# Shaping a minibinder to a HicB family protein

Target, a HicB family protein from Alphaproteobacteria: MNVKHYPIIIERGENDAGEVGFGGFFPDLPGCVSGGDSLEEALLNAEKALVLHIGAMVRDGEDIPAPSRLGEIGHDQEVDEVLRALVRVDVPAKWVTVNVSMAETLLQRIDVTAREIGMTRSGFLMEAARRMVEPI

Starting binder, 64 residues: FHLLRNFLEYIESLPEEKQEKAREVFEEVQREYGVSIKEGETKLPKEVVPVYHESYLRIHEALR

The predicted pose of the binder on its target:
Amino acid sequence: MNVKHYPIIIERGENDAGEVGFGGFFPDLPGCVSGGDSLEEALLNAEKALVLHIGAMVRDGEDIPAPSRLGEIGHDQEVDEVLRALVRVDVPAKWVTVNVSMAETLLQRIDVTAREIGMTRSGFLMEAARRMVEPI
Amino acid sequence: FHLLRNFLEYIESLPEEKQEKAREVFEEVQREYGVSIKEGETKLPKEVVPVYHESYLRIHEALR
């Protein structure tokens, strides 16, 4: 599981007719924006926008920017900011192919064990590695 | 609203050779939605966010 929290800035504004609206943007993710007729709508839509934006980045193999801390984001006097918040996103995993070298006898044991428990070689190796990287 | 500035920052973050195509996609999507987004104009975010979202996705598809 790869959960990240990105800060959002939500601004309030009006059109020329005096109608009020809300727009959200993520300083760490240029192009990721949301909107709504209320603060709540803009914030809820921002969750969907974040999934869409991050999903496209992952699909294309782009590096995902690390989230800024809320305290690191400056205030822009031209922005009528009404909210700063963190928005959670679960970053989808992308499978990659890698080449590894290992002892032949170990690999044979891996294949036998994986078959016995109904896993592929790759599945076995990923689970073993996960346990060593994140020993929960 | 700073949504246009934010989206232009996205385009500028792309490799220089890809930026012209990205701008073409953004303008094409604006025409399809019947929306003209200009610096200094105020449109409500609801009116323009779909243009930004579609542009973002198409730019990714075009740049693959």
């Amino acid at each position: 599981m790869n959960v990240k929290h990105y800060p959002i800035i939500i601004e309030r504004g009006e059109n020329d007719a005096g109608e009020v609206g809300f727009g959200g943007f993520f300083p760490d993710l240029p192009g990721c924006v949301s909107g709504g007729d209320s603060l709540e709508e803009a914030l809820l839509n921002a969750e969907k926008a974040l999934v869409l934006h991050i999903g496209a980045m992952v699909r294309d193999g782009e590096d995902i920017p690390a989230p800024s801390r809320l305290g690191e984001i400056g205030h822009d006097q031209e922005v009528d900011e009404v909210l700063r918040a963190l928005v959670r996103v679960d970053v989808p995993a992308k499978w990659v192919t890698v080449n590894v070298s290992m002892a032949e006898t170990l690999l044979q044991r891996i294949d036998v064990t994986a078959r016995e428990i109904g896993m592929t070689r790759s599945g076995f190796l990923m689970e073993a590695a996960r346990r060593m990287v994140e020993p929960i | 609203f700073h949504l246009l500035r934010n989206f232009l920052e996205y385009i500028e973050s792309l490799p220089e050779e890809k930026q012209e195509k990205a701008r073409e996609v953004f303008e094409e999507v604006q025409r399809e939605y019947g929306v003209s987004i200009k610096e200094g104009e105020t449109k409500l975010p609801k009116e323009v966010v779909p243009v930004y979202h579609e542009s973002y996705l198409r730019i990714h598809e075009a740049l693959r």

The binder's N-terminus and first helix lay against the target's strands, including E11, G23 and F25, and the P30–G31 loop. A binder loop reached target N15. The binder's third helix ran past target V33 and S34 to a target helix bearing L52, H53, A56 and D60.

All structures and binding effects described here were computed, and none was measured. Each mutant was compared with the parent sequence, the best design up to that point, and its substitutions were kept only if it ranked better. Substitutions always refer to the binder.

## 1. Y56→K

Y56→K reduced predicted binding. The tyrosine, in the third helix, had rested against target L52, H53 and A56 and hydrogen-bonded to both the side chain and backbone of that histidine. Lysine still bonded to the histidine side chain and reached the backbone of target G31, but left L52 and A56. A slender chain probably could not cover the helix as the ring had.

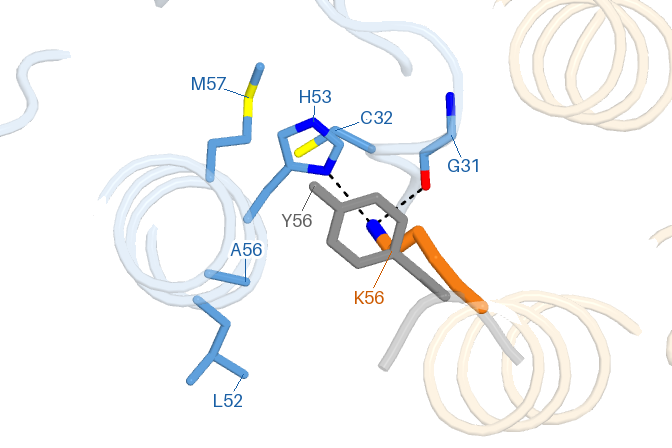
Y56→K near target G31, L52, H53 and A56, with the old side chain gray, the new one orange and target residues blue. Each close-up shows one of several predicted models, with close polar atoms joined by dashes; the text goes by what most predictions agree on, which may be fewer bonds.

## 2. R5→Y + V49→M

With R5→Y + V49→M, predicted binding was essentially unchanged. In the first helix, tyrosine gave up arginine's salt bridge to target D76 and found no lasting partner. In the third, methionine added target V33 to valine's contact with S34. The two effects may have cancelled, or both may have been small.

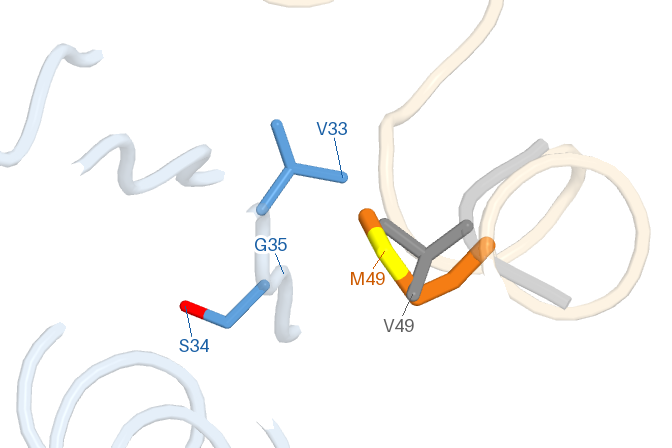
V49→M beside target V33, S34 and G35.

## 3. H60→R

H60→R came out ahead in the prediction. Near the end of the third helix, histidine had touched target A56 and hydrogen-bonded to D60 and E62. Arginine formed salt bridges with both acids and lay against M57 as well as A56. Its positive tip and long hydrocarbon stem appeared well matched to this partly acidic, partly nonpolar patch. The mutant became the parent sequence.

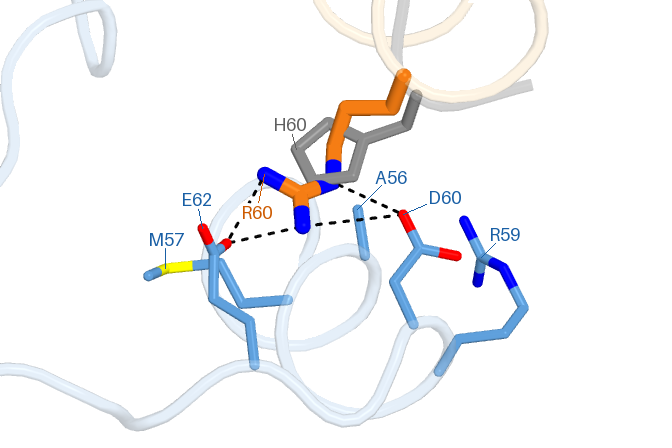
H60→R among target A56, M57, D60 and E62.

## 4. L3→V + Y10→L

L3→V + Y10→L, both in the first helix, ranked worse. Valine retained leucine's contacts with target G23, F25 and V33, adding G24 and a backbone hydrogen bond to E11. Leucine at position 10 touched target G31 as well as tyrosine's partner, P30. These local contacts did not explain the decline, although binder F1 lost target R12 and F22, and binder H2 lost a hydrogen bond to E11.

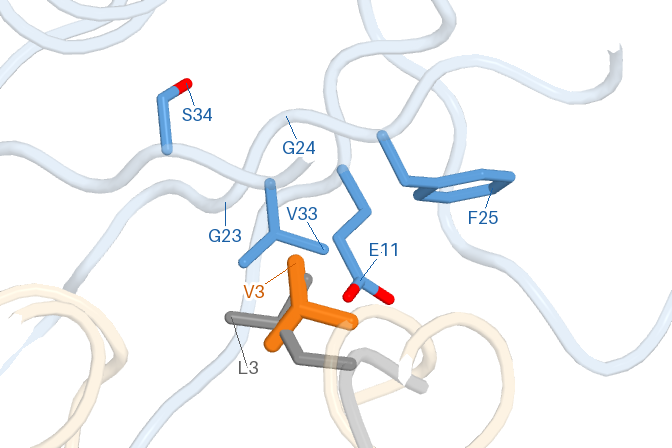
L3→V with target E11, G23, G24, F25 and V33.

## 5. V49→L

V49→L made no appreciable difference to predicted binding. Leucine spread from target S34 onto V33 and G35, while binder L3 and P45 slipped from target F25 and G21, respectively. Touching more of the strand did not in itself bring a benefit.

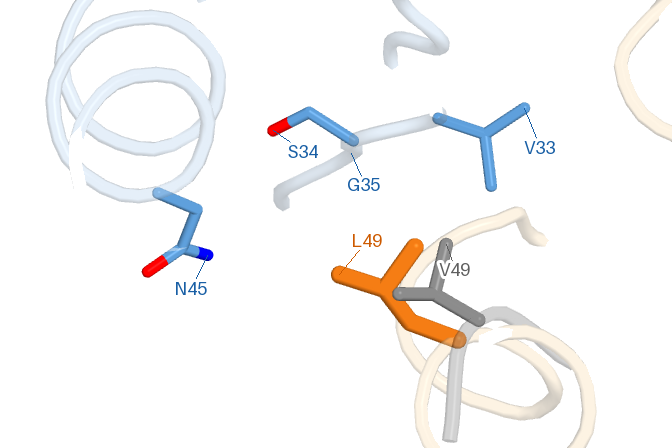
V49→L next to target V33, S34 and G35.

## 6. V49→R

V49→R was predicted to destabilize the complex. Arginine extended beyond target S34 to G35 and N45 but formed no salt bridge, and binder Y56 lost part of its hold on the target helix. Since leucine had been tolerated, as had methionine in a double mutant, an unpaired charge seemed a likelier problem than added size alone.

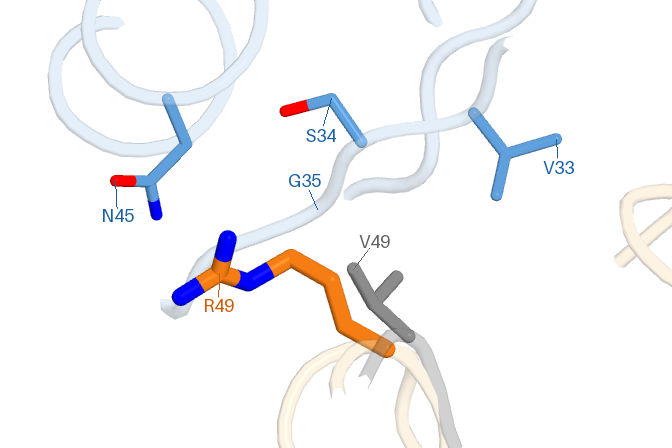
V49→R near target S34, G35 and N45.

## 7. F1→K + F7→M

Predicted binding fell sharply with F1→K + F7→M. The N-terminal phenylalanine had lain across target E11, R12, G13, G21 and F22, where glycines leave strand backbone open to a flat ring. Lysine only grazed E11 and E78, despite their complementary charge. In the first helix, methionine lost phenylalanine's contact with target G31. This mutant alone could not apportion the damage.

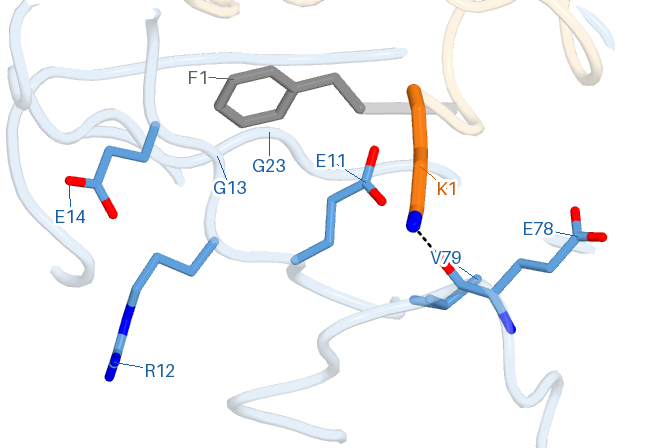
F1→K with target E11, R12, G13 and E78.

## 8. R60→L

R60→L ranked far worse. Leucine still touched target A56 and D60, but the M57 contact and the salt bridges to D60 and E62 were gone. Binder H53 also lost its hydrogen bond to the target V33 backbone. Nonpolar contact was apparently a poor replacement for charge pairing.

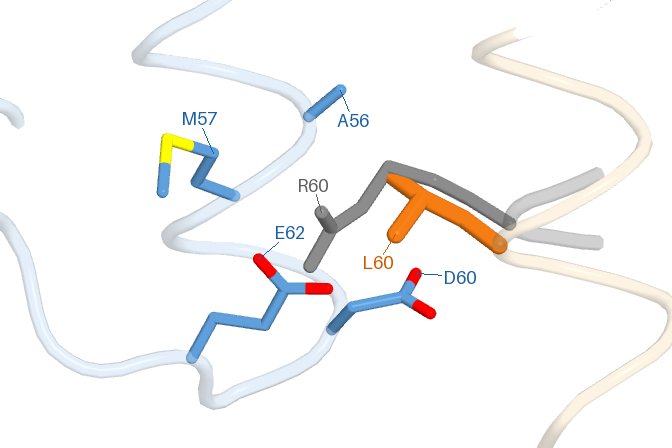
R60→L beside target A56, M57, D60 and E62.

## 9. R60→N

R60→N came out far behind in the prediction. Asparagine only brushed target D60 and E62, keeping neither arginine's salt bridges nor its packing against A56 and M57. Taken with histidine and leucine, this suggested that the position needed reach and positive charge, beyond mere polarity.

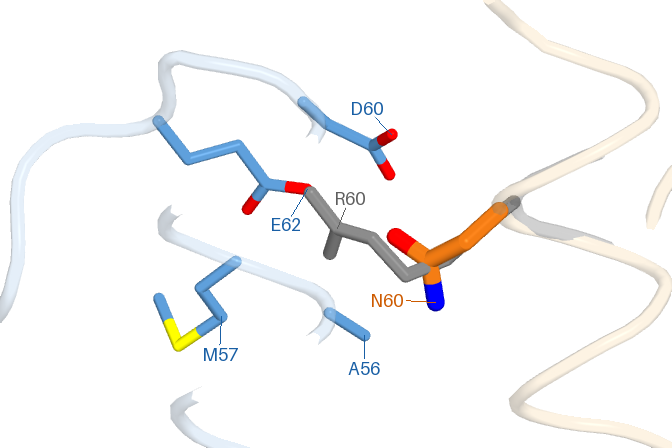
R60→N facing target A56, M57, D60 and E62.

## 10. Y56→Q

Predicted binding was reduced by Y56→Q. Glutamine hydrogen-bonded to target H53 and the G31 backbone, but lacked tyrosine's packing against L52 and H53. Neighboring binder L57 also came away from L52. As with lysine, hydrogen bonds did not seem to make up for the missing ring.

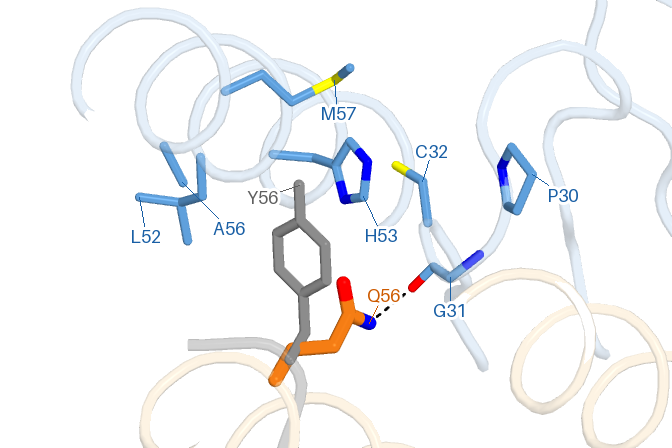
Y56→Q with target G31, L52, H53 and A56.

## 11. L3→G + Y10→L

L3→G + Y10→L was predicted to destabilize the complex. Glycine abandoned leucine's contacts with target G23, F25 and V33 and made only fleeting contact with E11. Leucine at position 10 again touched target P30 and G31. Removing a nonpolar side chain was a plausible cost, but both position 3 mutants carried Y10→L, so that substitution could have contributed to either result.

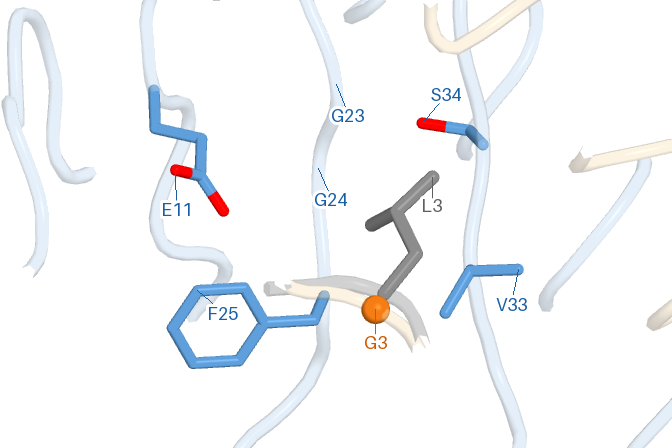
L3→G near target E11, G23, F25 and V33.

## 12. F7→M

On its own, F7→M ranked worse. Phenylalanine had sat against target G31, which methionine scarcely reached. That contact came and went in other mutants, so it was an incomplete explanation, and the ring may also have supported the binder's own fold. The drop was smaller than in mutant 7, suggesting that F1→K had added to the loss there.

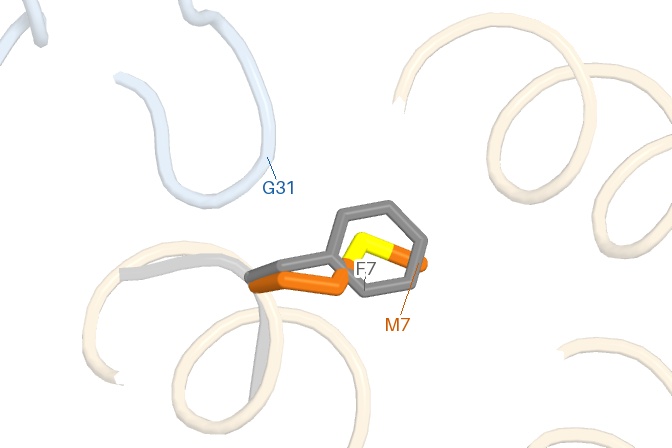
F7→M beside target G31.

## 13. N6→R

N6→R left predicted binding about where it was. This first-helix asparagine had touched target F25, P30 and V33 and hydrogen-bonded to the G31 backbone. Arginine kept only the F25 contact and a bond between the two backbones, which needs no particular side chain. Asparagine's other contacts may therefore have been worth little.

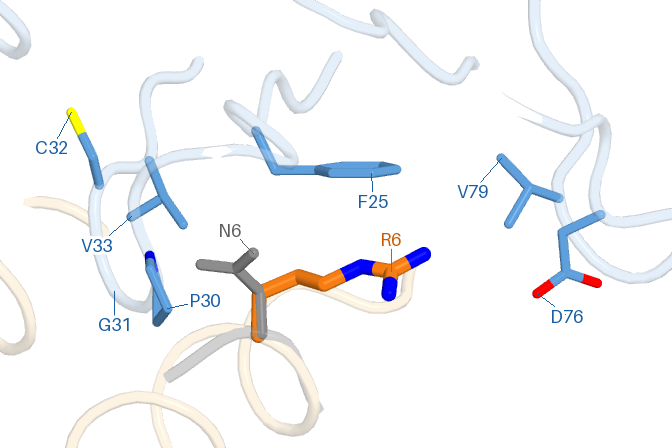
N6→R with target F25, P30, G31 and V33.

## 14. F1→Y

F1→Y greatly reduced predicted binding. Tyrosine made a backbone hydrogen bond to target E11 but lost all of phenylalanine's packing on E11, R12, G13, G21 and F22. The residues differ by just a hydroxyl, which perhaps found neither room nor a partner there and displaced the ring.

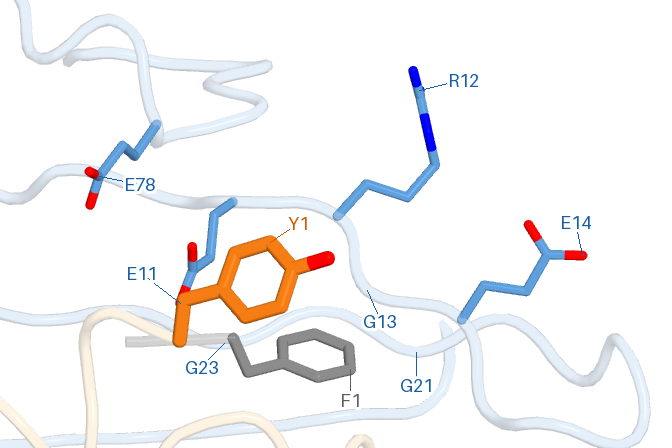
F1→Y near target E11, R12, G13 and G21.

## 15. T42→Q + V48→T

Predicted binding improved with T42→Q + V48→T. In the binder loop, glutamine kept threonine's contact with target N15, while the hydrogen bond to D16 became one between backbones. Position 48, in the third helix, had no persistent target contact as either valine or threonine. The contacts offered no clear reason for the gain, and neither substitution was tried alone. Both passed into the parent sequence.

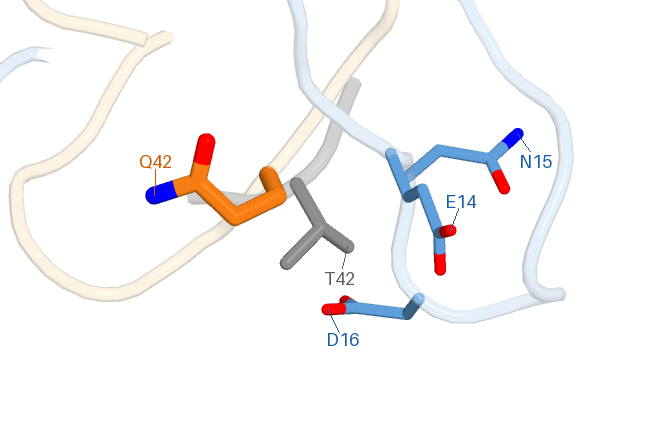
T42→Q beside target E14, N15 and D16.

## 16. Y56→L

Y56→L came out behind in the prediction. Leucine made only glancing contact with target G31 and H53, losing tyrosine's hydrogen bonds and its packing against L52, H53 and A56. Hydrophobicity was evidently not enough without the ring's reach and polar tip.

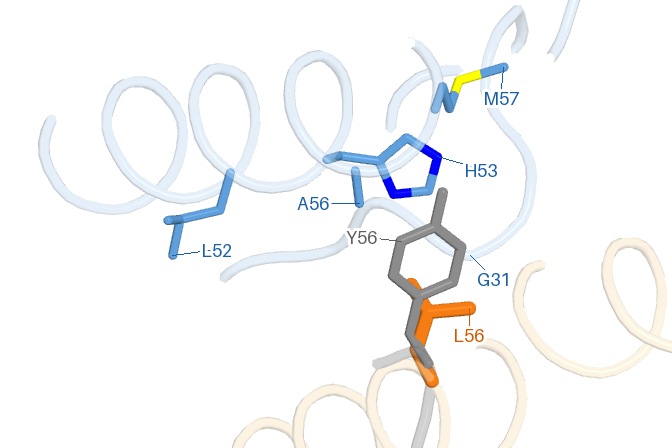
Y56→L with target G31, L52, H53 and A56.

## 17. H2→I + Y56→R

H2→I + Y56→R was predicted to destabilize the complex severely. Near the N-terminus, isoleucine kept the backbone hydrogen bond to target E11 and contact with V79, and gained F25. It lost histidine's side-chain bond to E11 and contact with E78. Arginine at position 56 gave up tyrosine's hold on the target helix, just skimming G31 and H53. The loss exceeded that of any single Y56 substitution, hinting that H2 mattered too, though it was never changed alone.

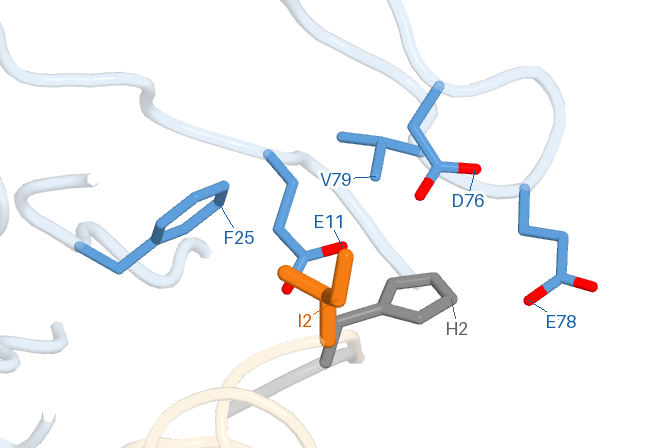
H2→I among target E11, F25, E78 and V79.

## 18. N6→H

N6→H was predicted to stabilize the complex. In this parent sequence, asparagine had touched target F25 and V33 and bonded to the G31 backbone. Histidine kept those packing partners and the backbone-to-backbone bond, added packing on P27, P30 and G31, and hydrogen-bonded to the backbones of F26 and L29. A compact ring with polar nitrogens seemed able both to fill this loop and to bond with it, which arginine had not done. The substitution was kept.

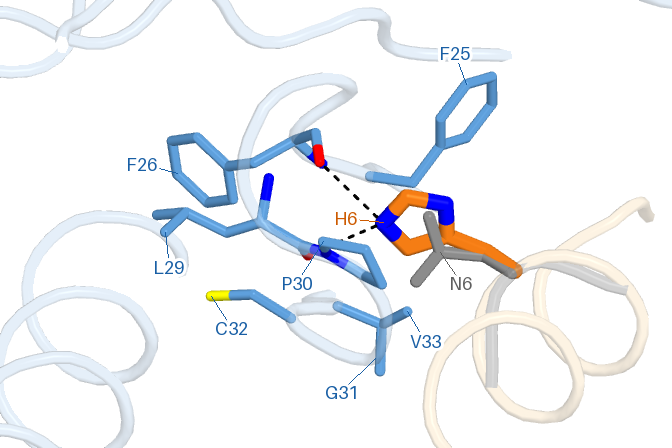
N6→H with target F25, F26, L29, P30, G31 and V33.

## The final design

Mutant 18 was the best design overall, carrying N6→H + T42→Q + V48→T + H60→R. It ranked far better than the starting binder, and its interface was predicted with confidence.

Final sequence: FHLLRHFLEYIESLPEEKQEKAREVFEEVQREYGVSIKEGEQKLPKETVPVYHESYLRIREALR

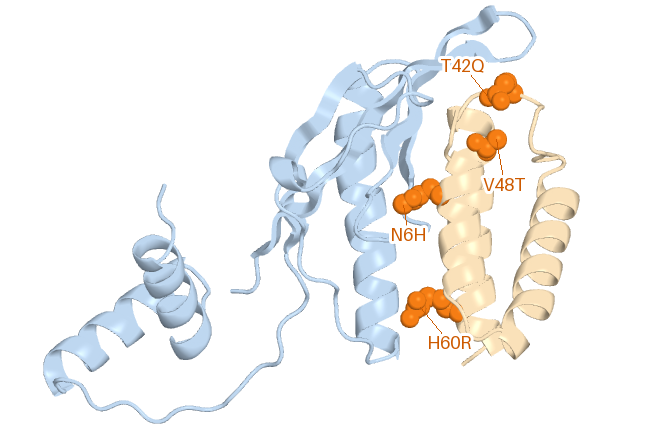
The final complex, with the target pale blue, the binder pale orange and side chains that differ from the start as orange spheres.

## What this target wants from a binder

The predictions favored rings at several key binder positions. F1 covered the target's glycine-rich strands, where even tyrosine was a poor replacement. H6 fitted the target loop from F26 to G31 and bonded to its backbone. Y56 combined packing and hydrogen bonding around target H53, and neither lysine, glutamine nor leucine matched it. Phenylalanine was also preferred to methionine at position 7.

At binder position 60, the predictions favored a long, positive side chain, arginine, to pair with target D60 and E62. Position 49 accepted nonpolar residues of different sizes. Support for keeping H2, L3 and Y10, and for Q42 with T48, came only from double mutants.

The changes to avoid, by these predictions, were replacing the rings at positions 1, 7 and 56, putting a short neutral residue at 60, and placing arginine at 49.